# Fitting a nanobody to a Knr4/Smi1-like protein

A phenylalanine sits beside a proline on a loop of the target, a Knr4/Smi1-like domain-containing protein from Bacteroidales, in a site that mixes hydrophobic and acidic side chains.

Target sequence: MELEFNNKSESITAKDIADVERKNKFIFPQEIKSFLLANNGGQPNKTIYTQNSQDYVVDFFLPIKSTEFEDLTYSATITDLSDIIPNTVIPFAIDPFGNYFVFDKAEGKIYFLEMEEVALSLLASDFESFISSLKKE

Starting nanobody: EVKLVESGGGLVQPGGSLRLSCAASGSSFNLYVMGWYRQTPGKQRDLVADITLFGRTYYGDSVKGRFTISRDNTKNTVYLQMNSLKPEDTAVYYCYGKRLAGPDYWGQGTQVTVSS

In silico complex, binder last:
Amino acid sequence: MELEFNNKSESITAKDIADVERKNKFIFPQEIKSFLLANNGGQPNKTIYTQNSQDYVVDFFLPIKSTEFEDLTYSATITDLSDIIPNTVIPFAIDPFGNYFVFDKAEGKIYFLEMEEVALSLLASDFESFISSLKKE
Amino acid sequence: EVKLVESGGGLVQPGGSLRLSCAASGSSFNLYVMGWYRQTPGKQRDLVADITLFGRTYYGDSVKGRFTISRDNTKNTVYLQMNSLKPEDTAVYYCYGKRLAGPDYWGQGTQVTVSS
């Protein structure tokens, strides 16, 4: 899957990912770990996920750590949302209006998390399926 | 916390132009979706324009093609360029900032009056 990114954060290591997993008590799916090692966050060149004639816009993927985007890291975002969203999901990207794309801890399924009502909508069976379906605007 | 201060409002003739500025103080300006709303007496605030963290823009139908929102993250400032102004654009214009999972912030507003 070829995504290109603007505003990527600094290079990271497997230890950096493991530190986030330990701090926040979850394990990333392997395909997400591989994605993060290649691209520590940023804005994708393919932003549109379409399902049932509805478009979802992926504006920014969360970095594991970032000096420029400190408040948009996985740990910062999980902390900000801890009392608001189900503890069964982990955010990995944001849309333009403050909604999230999340994966569930149990199976790695991909959902859209609508923040006004805290509602989950299933988008894809796994991260690779989600990423491979992204289109340019 | 963020403090928002608008400037650039005033009186202008129909067909004229104005540029509004909104200076933000506080940390993490980069994390805010910024925007402009306007309000006439007796009505609720209407969206004029939004700009996301990384520059996606959204406009109310009545201003598309005439108004342009932009941001300069190095100056912590959002701009609204208003061209081809009409009397119905007369309103108080509010700068607005929203951070993901946080409170909304509003400026105190700046009056724009379009009249001959």

Every structure and outcome here reflects a prediction model's reading of the interface, not an experiment. Numbering is sequential along each chain, not by an antibody scheme. Residues belong to the nanobody unless marked as the target's, and each step alters the parent, the best design so far.

## Step 1

Problem: What does V33I/R56Y/L100I do to the starting design?

Solution: Predicted affinity decreases sharply, and the nanobody cannot be placed reliably. In CDR2, R56 forms salt bridges with target D59 and E137. Tyrosine lacks that charge, a plausible cause, though the other swaps may contribute.

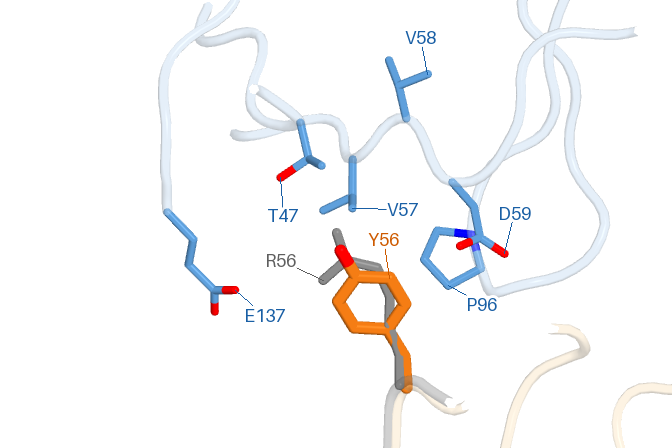
R56Y near target D59, P96 and E137, with the old side chain gray, the new one orange and target residues blue. Dashes in these pictures mark polar contacts in a single prediction; the discussion ignores those that don't recur across predictions.

## Step 2

Problem: How does S28P/N30I/L100V fare?

Solution: It is predicted to bind more tightly and becomes the parent. In CDR1, P28 trades a hydrogen bond with target D71 for packing, and I30 gains target L72. In CDR3, V100 keeps target G98 but exchanges target I94 and Y100 for M115. The nanobody shifts, and L53 forms a main-chain hydrogen bond with target P96. Better hydrophobic fit may explain the shared gain.

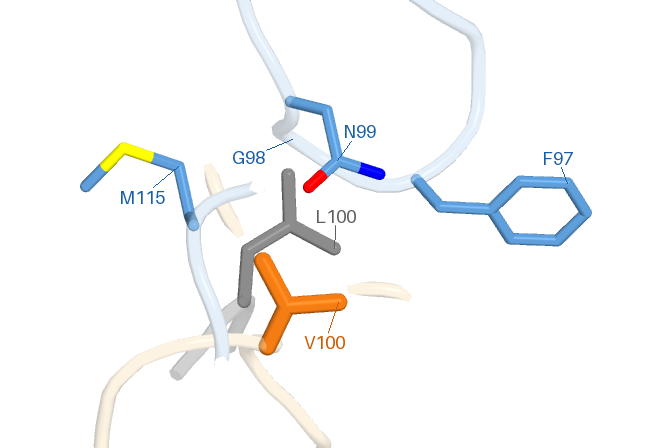
L100V near target G98 and M115, with the old binder overlaid on the new pose.

## Step 3

Problem: What follows from R56I/V100I?

Solution: The predicted effect is strongly negative, with no dependable binding position. Isoleucine cannot replace R56's salt bridges, and the extra carbon at 100 may crowd target G98 and M115.

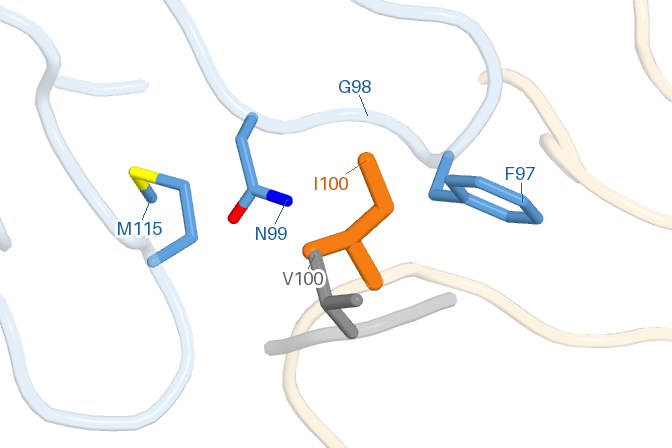
V100I near target G98 and M115, overlaid on the parent's pose.

## Step 4

Problem: How does L31M/Y58H/V100D compare with the parent?

Solution: It is predicted to bind far more weakly, and its placement is uncertain. L31 and Y58 only graze the target, so suspicion falls on D100, which puts a charge where valine meets target G98 and M115.

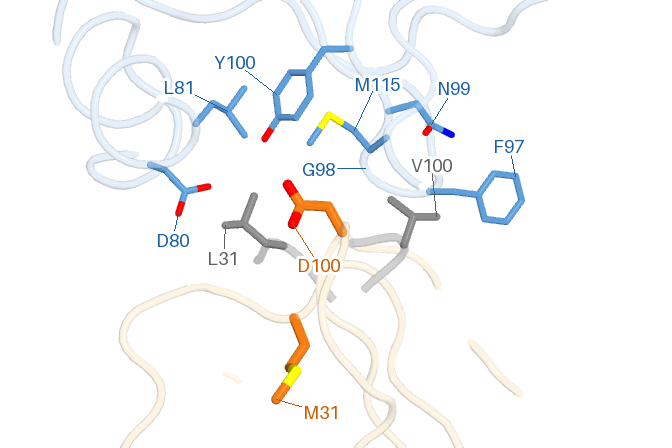
V100D/L31M near target D80, G98 and M115, overlaid on the parent's pose.

## Step 5

Problem: What happens with P28S/R56S/V100L?

Solution: Predicted affinity decreases steeply, and no clear arrangement emerges. Two swaps restore starting residues that once allowed docking, which points toward S56, too short and neutral to bridge target D59 and E137.

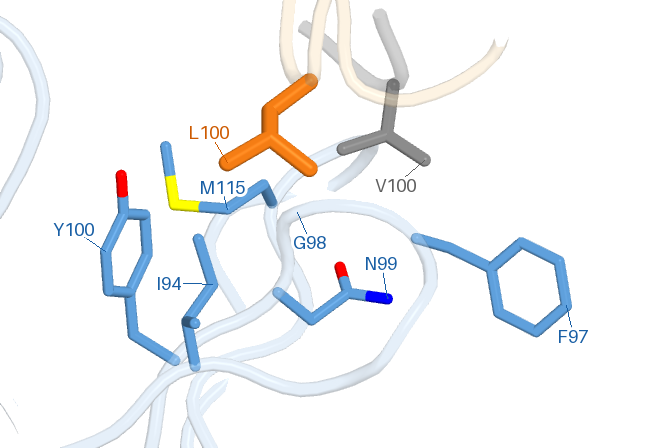
V100L near target I94, G98 and M115, overlaid on the parent's pose.

## Step 6

Problem: What is the effect of F54L/R56K/V100L?

Solution: The trio is predicted to impair binding severely, leaving the complex unresolved. Lysine keeps the charge but lacks arginine's broad guanidinium group, which may be needed to engage both target acids. The other swaps cloud that inference.

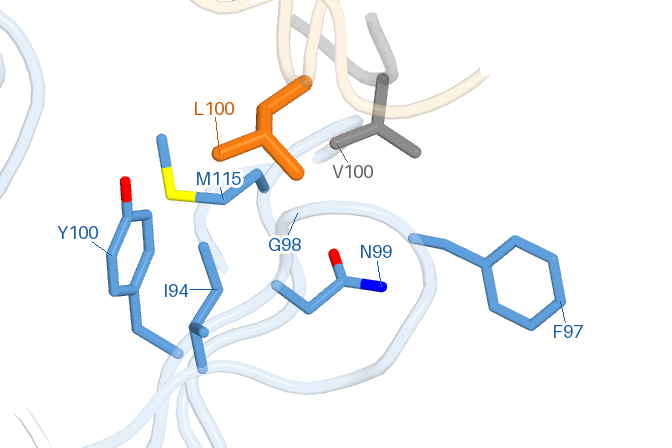
V100L beside target F97, G98 and M115, overlaid on the parent's pose.

## Step 7

Problem: Where does F54Y/V100P lead?

Solution: The predicted effect is negative. F54 lies against target Q43, F60, F69 and L72, but the variant docks differently: Y54 meets target L81, I84 and Y100, while P100 takes over target F60 and L72. The added hydroxyl or proline's rigidity may disfavor the earlier arrangement.

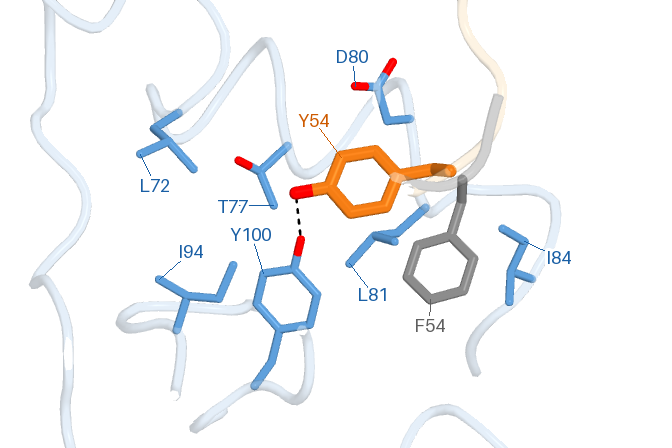
F54Y near target L81, I84 and Y100, with the old binder overlaid on the new pose.

## Step 8

Problem: How does P28I/L31M/F54M affect binding?

Solution: Much weaker binding is predicted. M54 keeps most of phenylalanine's neighbors and hydrogen-bonds through its backbone to target Q43. As the nanobody shifts, Y32 gains target D59 and L72, but I30 loses target L72, and V33 and T52 leave target F97. The lost packing apparently outweighs the additions.

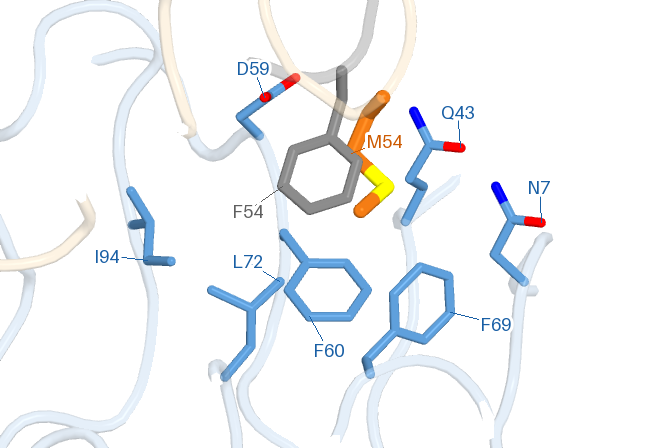
F54M among target Q43, D59, F60 and F69.

## Step 9

Problem: What comes of F54W/A101Y?

Solution: Predicted affinity decreases. W54 keeps phenylalanine's partners and adds target D59, Y101 rests on target I84 and M115, and V100 reaches target F97. These extra contacts do not explain the decline.

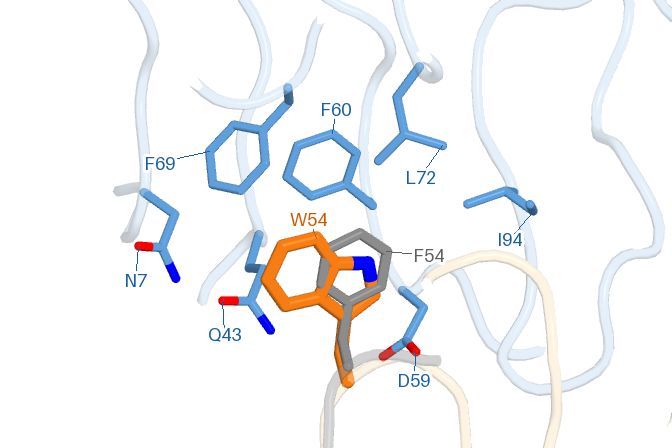
F54W among target Q43, D59, F60, F69 and L72.

## Step 10

Problem: What does P28A/L31P do?

Solution: It is predicted to impair binding greatly, and no trustworthy placement results. P28 rests on target D71, while L31 makes only glancing contacts. Relocating a proline may distort CDR1's backbone.

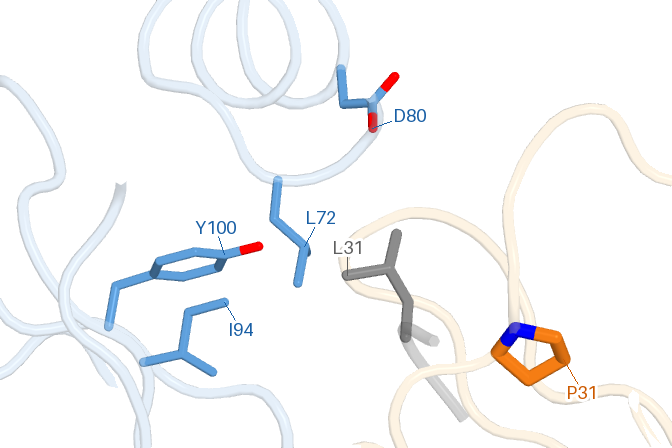
L31P near target L72, D80, I94 and Y100.

## Step 11

Problem: How does T52R/R99E fare?

Solution: The variant is predicted to bind more weakly. R52 replaces packing against target P96 and F97 with a hydrogen bond to that proline's backbone. E99 loses the salt bridge to target D80 and may repel it. The nanobody also shifts, taking V33 off target F97.

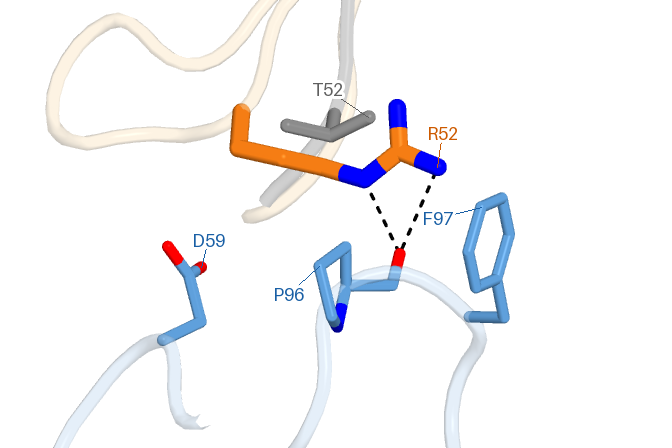
T52R beside target D59, P96 and F97.

## Step 12

Problem: What is the result of P28V/R99F?

Solution: The predicted effect is large and negative, and the docking becomes uncertain. Phenylalanine cannot pair with target D80 as R99 does, and removing proline may loosen CDR1.

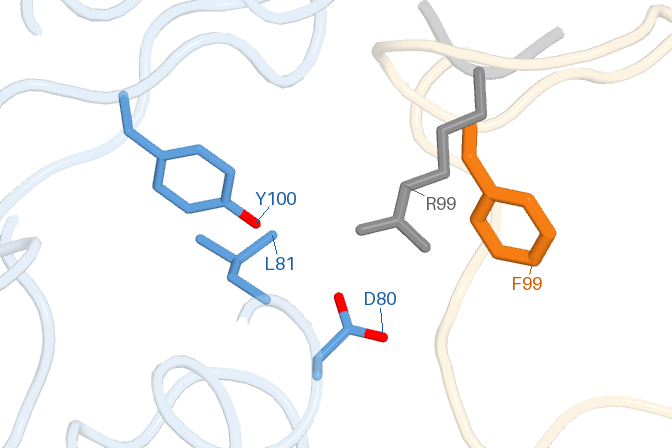
R99F near target D80, L81 and Y100, overlaid on the parent's pose.

## Step 13

Problem: What happens with P28K/F54L?

Solution: Predicted affinity increases, and both swaps carry forward. Where P28 touches target D71, K28 reaches target D80, on a helix, and forms a salt bridge. L54 keeps target Q43 and F60, adds target D59, and leaves target F69 and L72, both now contacted by I30. The charge pair and the repacking could each help.

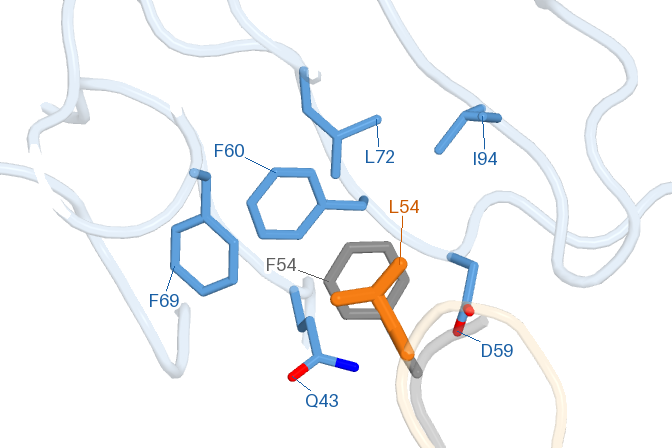
F54L among target Q43, D59, F60, F69 and L72.

## Step 14

Problem: How does K28R/L54R compare with the parent?

Solution: It is predicted to bind much more weakly, without a well-defined complex. R28 retains a charge suited to target D80, so the likelier trouble is R54, a long charged chain where leucine meets target F60.

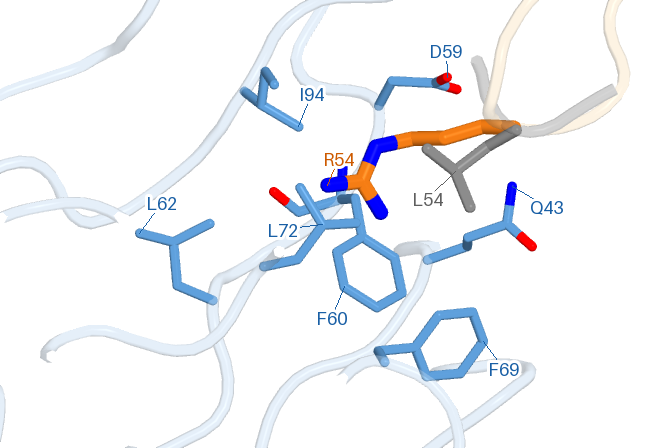
L54R near target Q43, D59 and F60, overlaid on the parent's pose.

## Step 15

Problem: What follows from L54I/R56K?

Solution: Predicted affinity decreases greatly, and the binding position is unclear. Isoleucine branches nearer the backbone and may fit poorly against target Q43, D59 and F60. As in step 6, lysine may fail to reproduce R56's salt bridges.

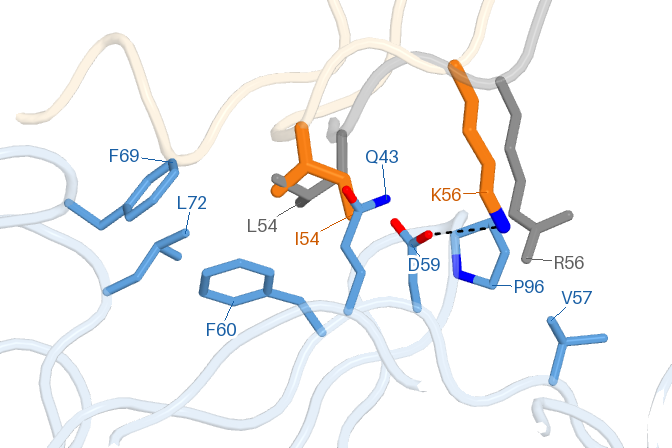
L54I/R56K near target Q43, D59, F60 and P96.

## Step 16

Problem: Where does T52L/K98R lead?

Solution: The pair is predicted to improve binding and gives the new parent. Like threonine, L52 contacts target P96 and F97, and its larger nonpolar surface probably suits those rings better. Neither residue at 98 touches the target consistently, though an indirect contribution is possible.

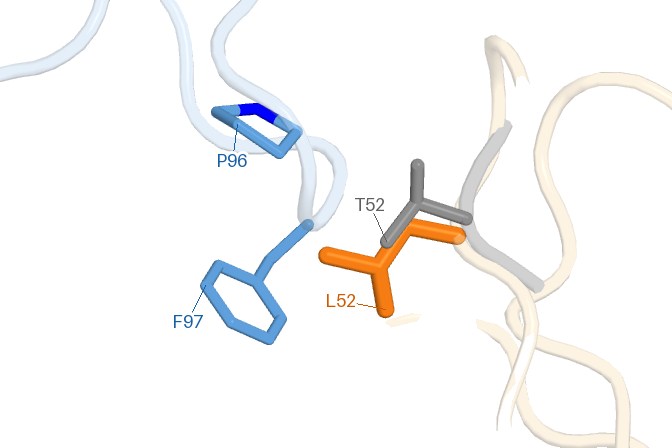
T52L beside target P96 and F97.

## Step 17

Problem: What comes of V33I/L52F?

Solution: The predicted effect is strongly negative. Both larger residues keep their partners, and L54 gains target F69, but L53 loses target F97 and its main-chain hydrogen bond to target P96. The added bulk may wedge CDR2 away from this loop.

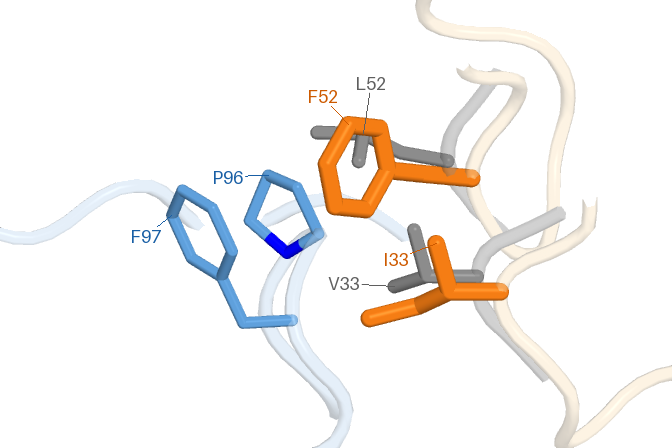
L52F/V33I beside target P96 and F97.

## Step 18

Problem: What does I30K/L52R do?

Solution: Far weaker binding is predicted, with no reliable docking. I30 covers target F69 and L72, and L52 covers target P96 and F97. Charged side chains probably suit these nonpolar patches poorly.

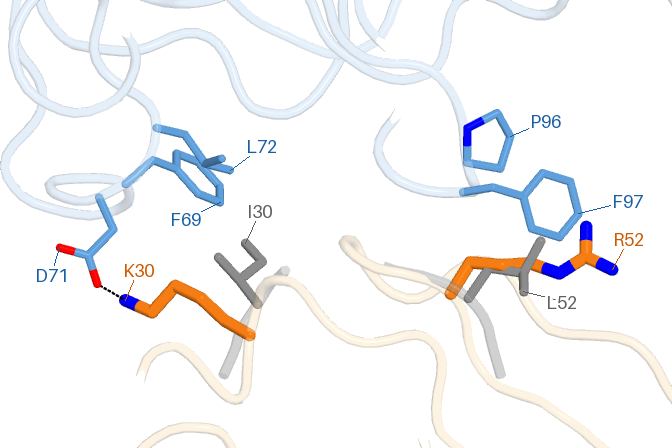
I30K/L52R near target F69, L72, P96 and F97.

## What this target wants

The best design comes from step 16. It carries S28K/N30I/T52L/F54L/K98R/L100V and is predicted to bind far more tightly than the start, with a confidently modelled interface.

Final sequence: EVKLVESGGGLVQPGGSLRLSCAASGSKFILYVMGWYRQTPGKQRDLVADILLLGRTYYGDSVKGRFTISRDNTKNTVYLQMNSLKPEDTAVYYCYGRRVAGPDYWGQGTQVTVSS

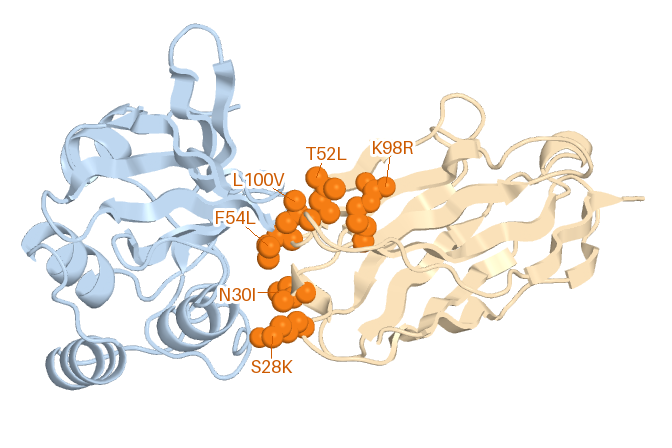
The final complex, with the target pale blue, the binder pale orange and side chains that differ from the start as orange spheres.

The predictions favor moderately sized aliphatic side chains across the interface. V33, L52 and L53 gather around target F97, with L53's backbone hydrogen-bonded to target P96. I30 covers target F69 and L72, L54 meets target Q43, D59 and F60, and V100 fits against target G98 and M115.

They also favor positive charges facing the acids: R56 for target D59 and E137, and K28 and R99 for target D80.

They disfavor replacing R56, even with lysine, removing the positive charge at 99, charging positions 30, 52, 54 or 100, and adding bulk at 33, 52 or 100 beyond the final residues. Every step combines swaps, so each single-position preference remains an inference.